Antibody Fv design against an Smr domain-containing protein

The target was an Smr domain-containing protein from Eubacteriales.

Target sequence: MINRMDRVKRYGLDLSVDIHGMRAYAARCLLVQLLPLAARDRDAKVLIVIHGFHSGTVLRDMVRKELKSPFIKERRPGMTDGQTILVLNKKKQGPYL

Starting heavy and light chains, each numbered sequentially: VH: EVQLVESGGGLVQPKGSLKLSCAASGFTFSDHSMNWVRQAPGKGLEWVARIMIKDDGYVTYYADSVKDRFTISRDDSQSMLYLQMNNLKTEDTAMYYCVRGDFDYWGQGTSVTVSS VL: DIQMTQSPASLSASVGETVTITCRASGNIGINFAWFQQKQGKSPQLLVYNIDKLADGVPSRFSGSGSGTQYSLKINSLQPEDFGSYYCQHPNPSSSTFGGGTKLEIK

Co-folded model of the target and the binder:
């Protein structure tokens, strides 16, 4: 219900979203809405998901193991344990519109 | 309390080998990626290698300066991180730090000197 | 390959002053940016991660900022325990790059 696009930031060419402290349901809903928008972004090749780690693995496991989207080409471990890199599937942009 | 204790440093001749160890305690070691970072005397910090967790396939990464000479490994059952250093060069002389994946905890370091 | 250029290389300041240390990346690096403090004879300690997040136990007089290629660490109301070396870092899964360091000396 509440639009949390205020959690989305651009750092250089990368898009990032900070989902730490969110409930898993809300974080999943945000990511499902965000991924097609990120895939359309002219510059972004990845979406960096900041989920944290020190308070448990529920968000990390949701992002790394459970989340399904045609806009995810590949999942990579982040540059720290509290993040995950979603490589965007930009080849899907045409027909889905 | 998180602790990282390095060992295995020492004096070694060029082209020699040395194996460093890091004993981890106070956290679930298998949940964390791990790094080695080094610091030459009077110099800055240089990242050396990283090893990911089992769920990530234990993937390893190396700095170009050590690639094909150094091997990072881990033993999750014993909470140990290792660095096998082969074909050592004088420029490998440094303090070597064991570092947890978020760079939030560092050991005290073990000194490696490569000298004729 | 991203290079980190840190300035100044050394800095002298009095207790109570505000200082700023900068780090410039050779290309856009995104959110993966950190600052470390190393007191003489000690291991480095994490101060700031993800550009502006303070590590646990770090006093609020420290703050990080930046975007694109330019990043800063600000120390308000400098204390005697703040002298030492400071390093910026761009962590990367396949490599990590540290800046060359800034030595902060108390006048």
């Amino acid at each position: 219900m509440i639009n949390r696009m205020d959690r989305v930031k651009r750092y250089g060419l990368d898009l990032s979203v900070d989902i730490h402290g969110m409930r898993a349901y809300a974080a999943r809903c945000l990511l499902v809405q965000l991924l097609p928008l990120a895939a359309r972004d002219r510059d972004a090749k990845v979406l960096i998901v900041i989920h944290g780690f020190h308070s448990g693995t529920v968000l990390r496991d949701m992002v790394r193991k459970e989340l399904k989207s045609p806009f995810i080409k590949e999942r990579r471990p982040g540059m720290t344990d509290g993040q995950t890199i979603l490589v965007l599937n930009k080849k899907k942009q045409g027909p889905y519109l | 309390e998180v602790q990282l204790v390095e060992s295995g440093g020492g004096l070694v001749q060029p082209k020699g080998s040395l194996k460093l160890s890091c004993a981890a305690s106070g956290f679930t070691f298998s949940d964390h990626s791990m790094n080695w970072v080094r610091q030459a005397p009077g110099k800055g910090l240089e990242w050396v290698a990283r090893i990911m967790i089992k769920d990530d396939g234990y993937v390893t990464y190396y700095a170009d300066s050590v690639k094909d000479r150094f091997t990072i490994s881990r033993d999750d059952s014993q909470s140990m991180l290792y660095l096998q250093m082969n074909n050592l060069k004088t420029e490998d002389t440094a303090m070597y730090y064991c570092v947890r994946g978020d760079f939030d905890y560092w050991g005290q370091g073990t000194s490696v000197t490569v000298s004729s | 390959d991203i290079q980190m250029t840190q300035s100044p290389a050394s800095l002298s300041a009095s207790v109570g002053e505000t200082v700023t240390i900068t780090c410039r990346a050779s290309g856009n690096i995104g959110i993966n940016f950190a600052w470390f403090q190393q007191k003489q004879g000690k291991s480095p300690q994490l101060l700031v991660y993800n550009i502006d997040k303070l590590a646990d136990g770090v006093p609020s007089r420290f703050s990080g900022s930046g975007s694109g290629t330019q990043y800063s660490l600000k120390i308000n109301s400098l204390q005697p325990e703040d002298f030492g070396s400071y390093y910026c870092q761009h962590p990367n899964p396949s490599s990590s790059t540290f800046g060359g360091g800034t030595k902060l000396e108390i006048k």

All structures and outcomes here were computed, and none was tested experimentally.

Round 1. Heavy Ile53Ser and Lys54Glu, in CDR-H2, reduced predicted target engagement relative to the starting design. Ile53 had only grazed target Arg60, and Lys54 had no stable partner. The variant could not be placed with confidence, so contacts offered no explanation. The starting design remained the working design.

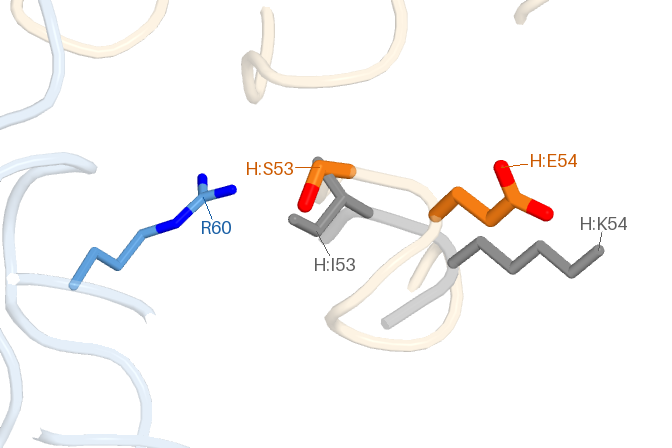
Heavy Ile53Ser and Lys54Glu with target Arg60, showing old side chains in gray, new ones in orange and target residues in blue. The close-ups each come from a single predicted structure, whose polar contacts are dashed; only those that persist from model to model count as bonds in the text.

Round 2. The light Ile51Trp variant, in CDR-L2, was predicted to bind far better. Isoleucine had packed against target Tyr11, while tryptophan covered both Tyr11 and Lys9. Its broad ring probably suited this strand surface, where it could lie against an aromatic ring and the hydrocarbon stem of a lysine. Neighbouring light Asp52 also gained a salt bridge to target Lys9. The mutation entered the working design.

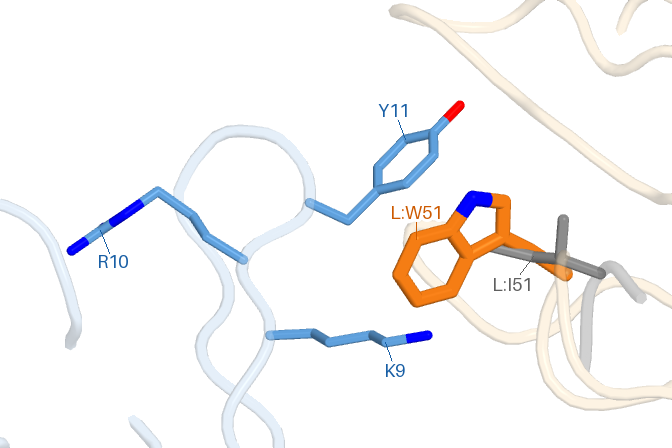
Light Ile51Trp with target Lys9, Arg10 and Tyr11.

Round 3. Light Pro93Lys, in CDR-L3, brought an improvement in computed affinity. Lysine kept proline's packing against target Met79 and added a hydrogen bond between the two backbones. Proline has no amide hydrogen to donate, so the benefit may have come from the main chain more than from the new charge. Lys93 was carried forward.

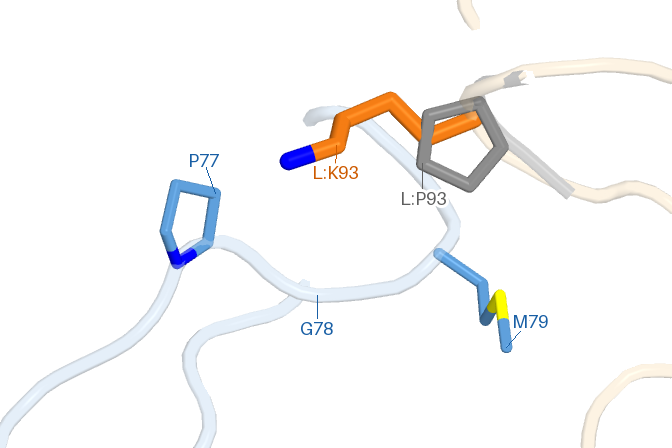
Light Pro93Lys with target Pro77, Gly78 and Met79.

Round 4. Heavy Ser33Lys, in CDR-H1, seemed to diminish predicted affinity. Serine had hydrogen-bonded to target Asp81 through both its backbone and its side chain. Lysine instead formed a salt bridge with Asp81 and a hydrogen bond to the backbone of target Met79, while heavy Arg50 lost its own salt bridge to Asp81. The longer side chain apparently disrupted an existing polar network, and it was not kept.

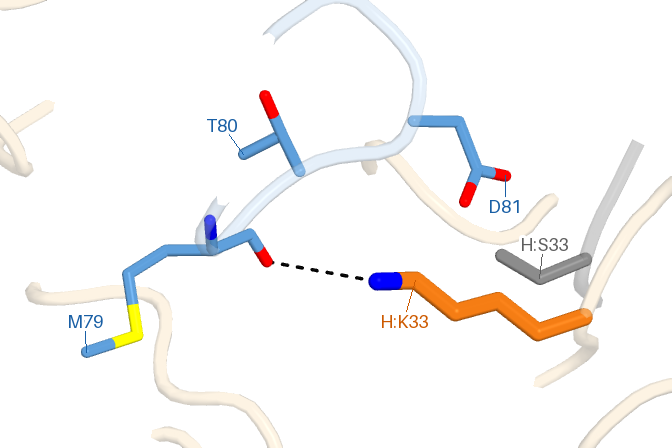
Heavy Ser33Lys with target Met79, Thr80 and Asp81.

Round 5. With heavy His32Asn, in CDR-H1, modelled binding held steady. Histidine had lightly touched target Phe53 and Asp81, and asparagine packed against Phe53. The position appeared to accept either polar side chain, and the working design retained histidine.

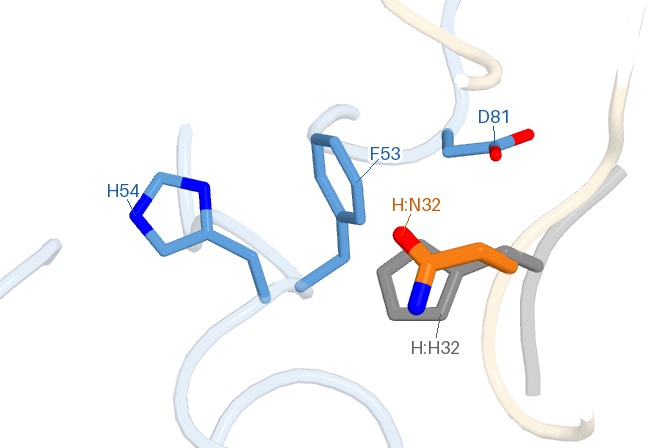
Heavy His32Asn with target Phe53, His54 and Asp81.

Round 6. After light Ile31Leu, in CDR-L1, predicted binding was sharply reduced. Isoleucine had packed against target Tyr11, Ile48 and Ile50, a hydrophobic patch on the strands, but leucine reached only Tyr11. Light Trp51 also lost contact with target Lys9. The two isomers differ in where they branch, which suggested that the patch needed a particular shape as well as hydrophobicity. Ile31 stayed.

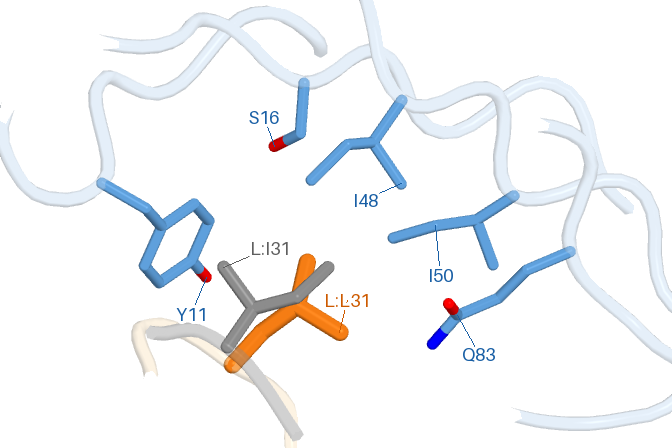
Light Ile31Leu with target Tyr11, Ser16, Ile48, Ile50 and Gln83.

Round 7. Light Trp51Thr and Lys93Val together greatly reduced predicted engagement. Threonine made no lasting contact where tryptophan had covered target Lys9 and Tyr11. Valine packed against target Ile85, giving up lysine's packing and backbone bond with target Met79, and the antibody shifted on the target. Losing the ring was a plausible cause, but the two effects could not be separated. Neither mutation was kept.

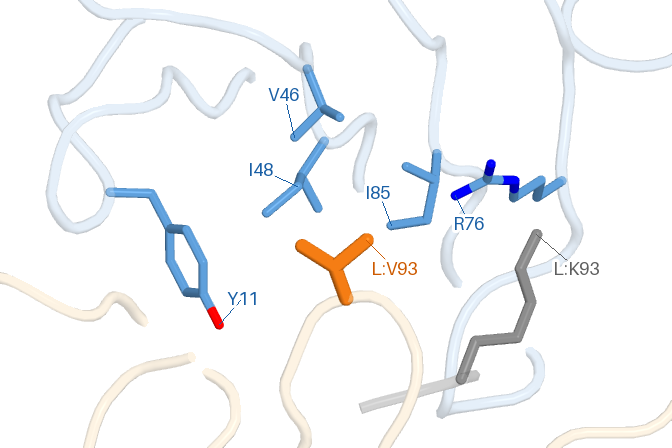
Light Lys93Val with target Tyr11, Val46, Ile48, Arg76 and Ile85, with the old binder laid onto the new pose.

Round 8. The heavy Ile53Trp variant, in CDR-H2, was expected to bind about as well as the working design. Tryptophan packed against target Arg60, which isoleucine had only brushed, but heavy Asp55 came close to the like-charged target Asp61. That repulsion may have offset the added packing, or the contact may simply have mattered little. Isoleucine was retained.

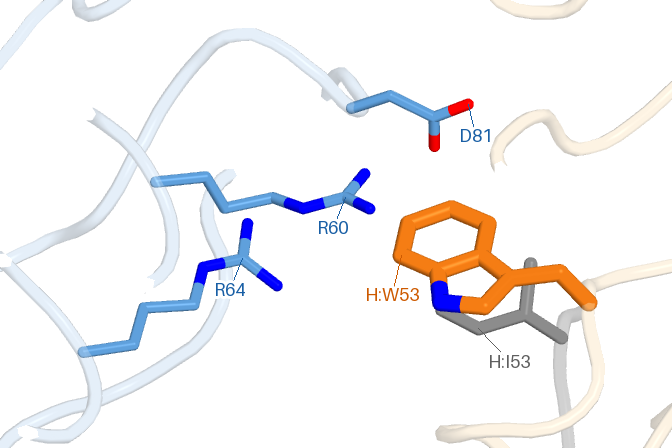
Heavy Ile53Trp with target Arg60, Arg64 and Asp81.

Round 9. Light Trp51Ile and Lys53Ser, both in CDR-L2, caused a steep decline in computed affinity. Isoleucine still packed against target Tyr11 but no longer against Lys9. Light Lys53 had packed and formed a salt bridge with target Asp18, while sitting near the like-charged target Lys9, and serine had no regular partner. The reversion undid the gain of round 2 and probably explained part of the loss, though the serine's share was unknown. Both were discarded.

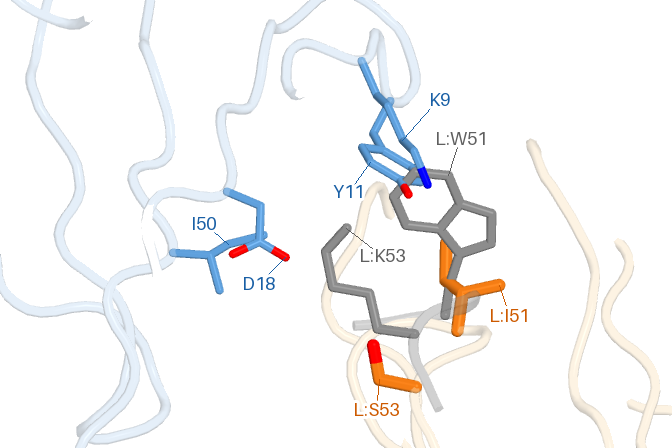
Light Trp51Ile and Lys53Ser with target Lys9, Tyr11, Asp18 and Ile50.

Round 10. Light Ile31Val seemed to diminish predicted affinity severely. Valine held on to target Ile48 but lost Tyr11 and Ile50. It branches like isoleucine but is one carbon shorter, so, taken with the leucine result, spanning the patch appeared to need both isoleucine's branching and its length. The working design was unchanged.

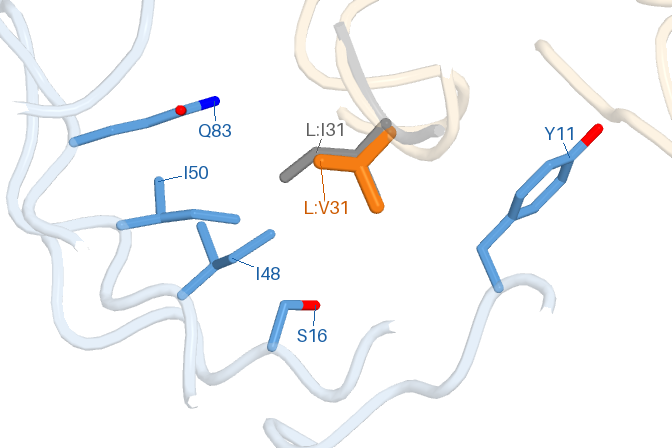
Light Ile31Val with target Tyr11, Ser16, Ile48, Ile50 and Gln83.

Round 11. With heavy Gly101Val, in CDR-H3, modelled binding deteriorated. Glycine had scarcely met target Asp81, whereas valine packed against both Asp81 and Phe53. However, heavy Ser33 lost its backbone bond to Asp81, and heavy Asp102 lost its packing on target Phe53 and Thr80. The added bulk probably displaced better contacts, and glycine stayed.

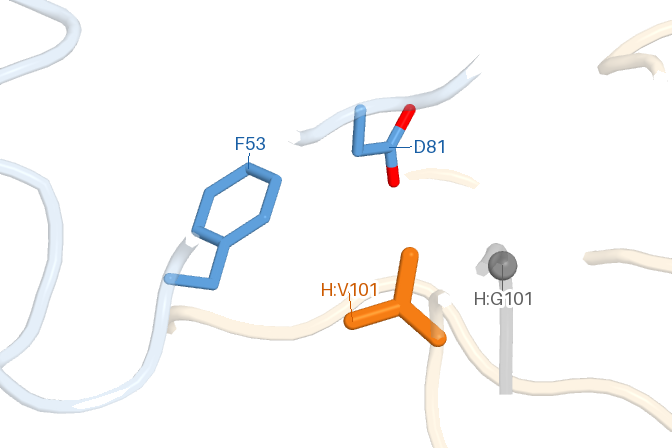
Heavy Gly101Val with target Phe53 and Asp81.

Round 12. After light Asp52Ser, in CDR-L2, predicted binding fell steeply. Aspartate had formed a salt bridge with target Lys9, and the neutral serine made no consistent contact. No other contact changed, which pointed to this charge pair as an important part of the interface. Asp52 was retained.

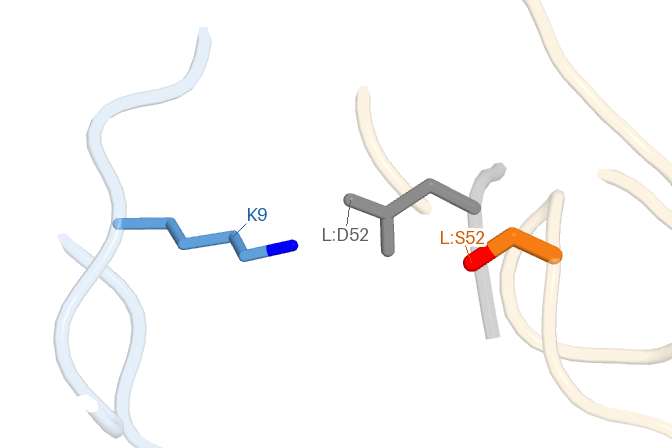
Light Asp52Ser with target Lys9.

Round 13. Light Lys53Ile in CDR-L2 and Asn92Gly in CDR-L3 improved predicted engagement. Isoleucine gave up the salt bridge to target Asp18 but still packed against it, reached target Ile50 and removed a positive charge near target Lys9. Light Asp52 now packed against Lys9 as well. Glycine only skimmed target Met79, where asparagine had packed, and light Lys93 lost its backbone bond to that residue. Extra hydrophobic contact and less repulsion may have outweighed these losses, but neither mutation was tested alone. Both entered the working design.

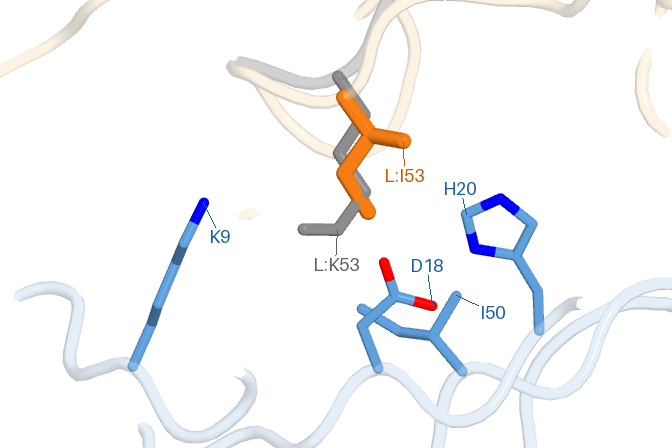
Light Lys53Ile with target Lys9, Asp18, His20 and Ile50.

Round 14. The light Gly30Ala and Ile31Pro variant, in CDR-L1, was predicted to bind far worse. Glycine had lain at the edge of target Tyr11 and Asp14, and isoleucine had spanned the hydrophobic patch. The new complex had no reliable placement, so its contacts could not be read. Losing isoleucine or stiffening the loop could each have contributed. Neither mutation was adopted.

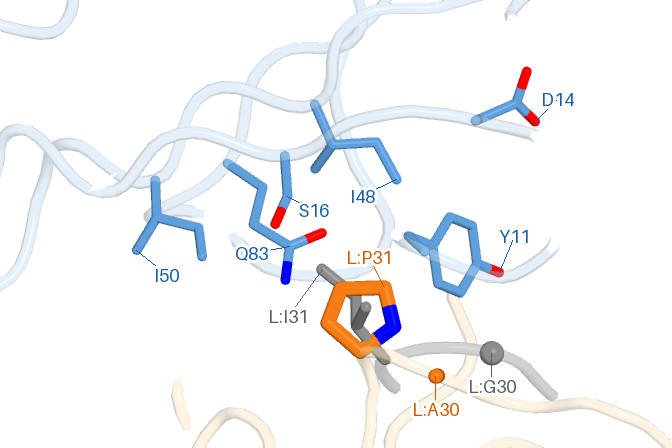
Light Gly30Ala and Ile31Pro with target Tyr11, Asp14, Ser16, Ile48, Ile50 and Gln83.

Round 15. Heavy Ser33Asn led to a decline in computed affinity. Asparagine packed against target Asp81 and hydrogen-bonded to it, but serine's backbone bond was lost, as it had been with lysine. Both larger residues also cost heavy Asp31 its packing on target Thr57. A small side chain seemed necessary for CDR-H1 to sit closely, and serine stayed.

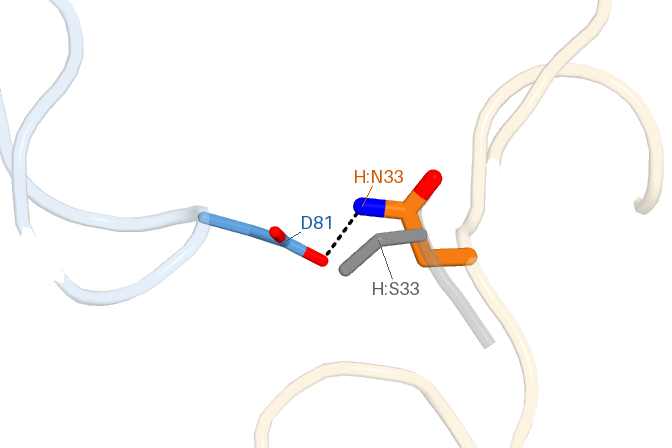
Heavy Ser33Asn with target Asp81.

Round 16. Heavy Arg50Val in CDR-H2 and light Asn50Phe in CDR-L2 seemed to weaken predicted affinity greatly. Valine traded the salt bridge with target Asp81 for packing on target Met79. Phenylalanine kept asparagine's contact with target Ile50 and added His20 and Gly52, but lost the hydrogen bond to target Gln83. The antibody shifted, and light Trp51 came away from target Lys9. The new packing apparently could not replace the polar contacts, although neither mutation could be singled out. Both were dropped.

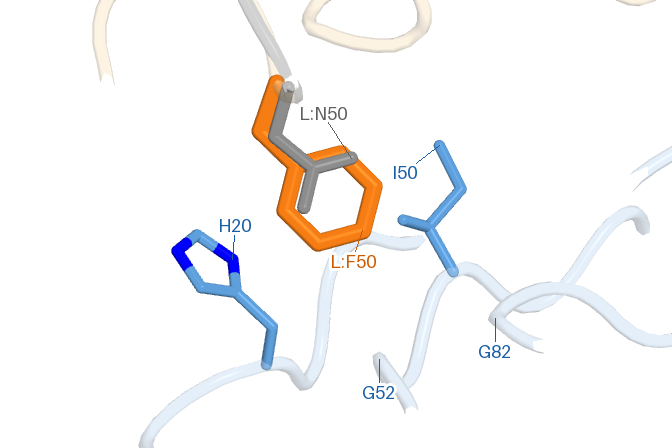
Light Asn50Phe with target His20, Ile50, Gly52 and Gly82, with the old binder laid onto the new pose.

The best design overall came from round 13 and carried light Ile51Trp, Lys53Ile, Asn92Gly and Pro93Lys, with the heavy chain unchanged. It had a confidently modelled interface and was predicted to bind far better than the starting design.

Final sequences: VH: EVQLVESGGGLVQPKGSLKLSCAASGFTFSDHSMNWVRQAPGKGLEWVARIMIKDDGYVTYYADSVKDRFTISRDDSQSMLYLQMNNLKTEDTAMYYCVRGDFDYWGQGTSVTVSS VL: DIQMTQSPASLSASVGETVTITCRASGNIGINFAWFQQKQGKSPQLLVYNWDILADGVPSRFSGSGSGTQYSLKINSLQPEDFGSYYCQHPGKSSSTFGGGTKLEIK

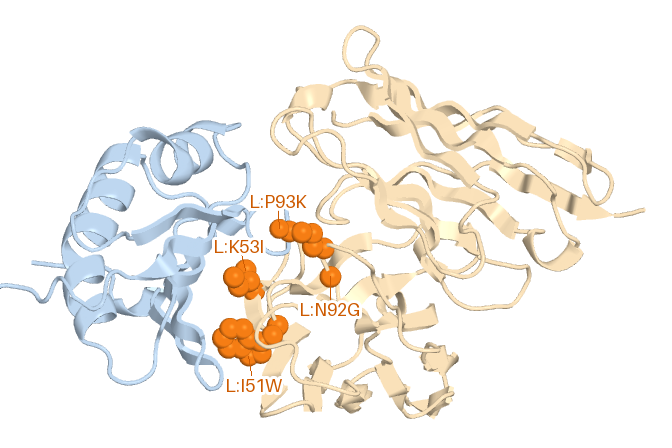
The whole final complex, with the target in pale blue, the binder in pale orange and side chains that differ from the start as orange spheres.

On the target's strands, the predictions favored isoleucine at light 31 across Tyr11, Ile48 and Ile50, a large aromatic at light 51 over Lys9 and Tyr11, and an acid at light 52 paired with Lys9. Isoleucine at light 53 beside target Ile50 was favored in combination with light Gly92, and lysine was preferred to proline at light 93 near target Met79.

Around target Asp81, they favored a small hydrogen-bonding serine at heavy 33 and glycine at heavy 101. Less directly, they supported keeping heavy Arg50 for its salt bridge to Asp81 and light Asn50 for its hydrogen bond to target Gln83. They argued against reshaping light 31, shrinking light 51, neutralizing light 52 or adding bulk beside target Asp81, even where the larger side chain made new contacts of its own.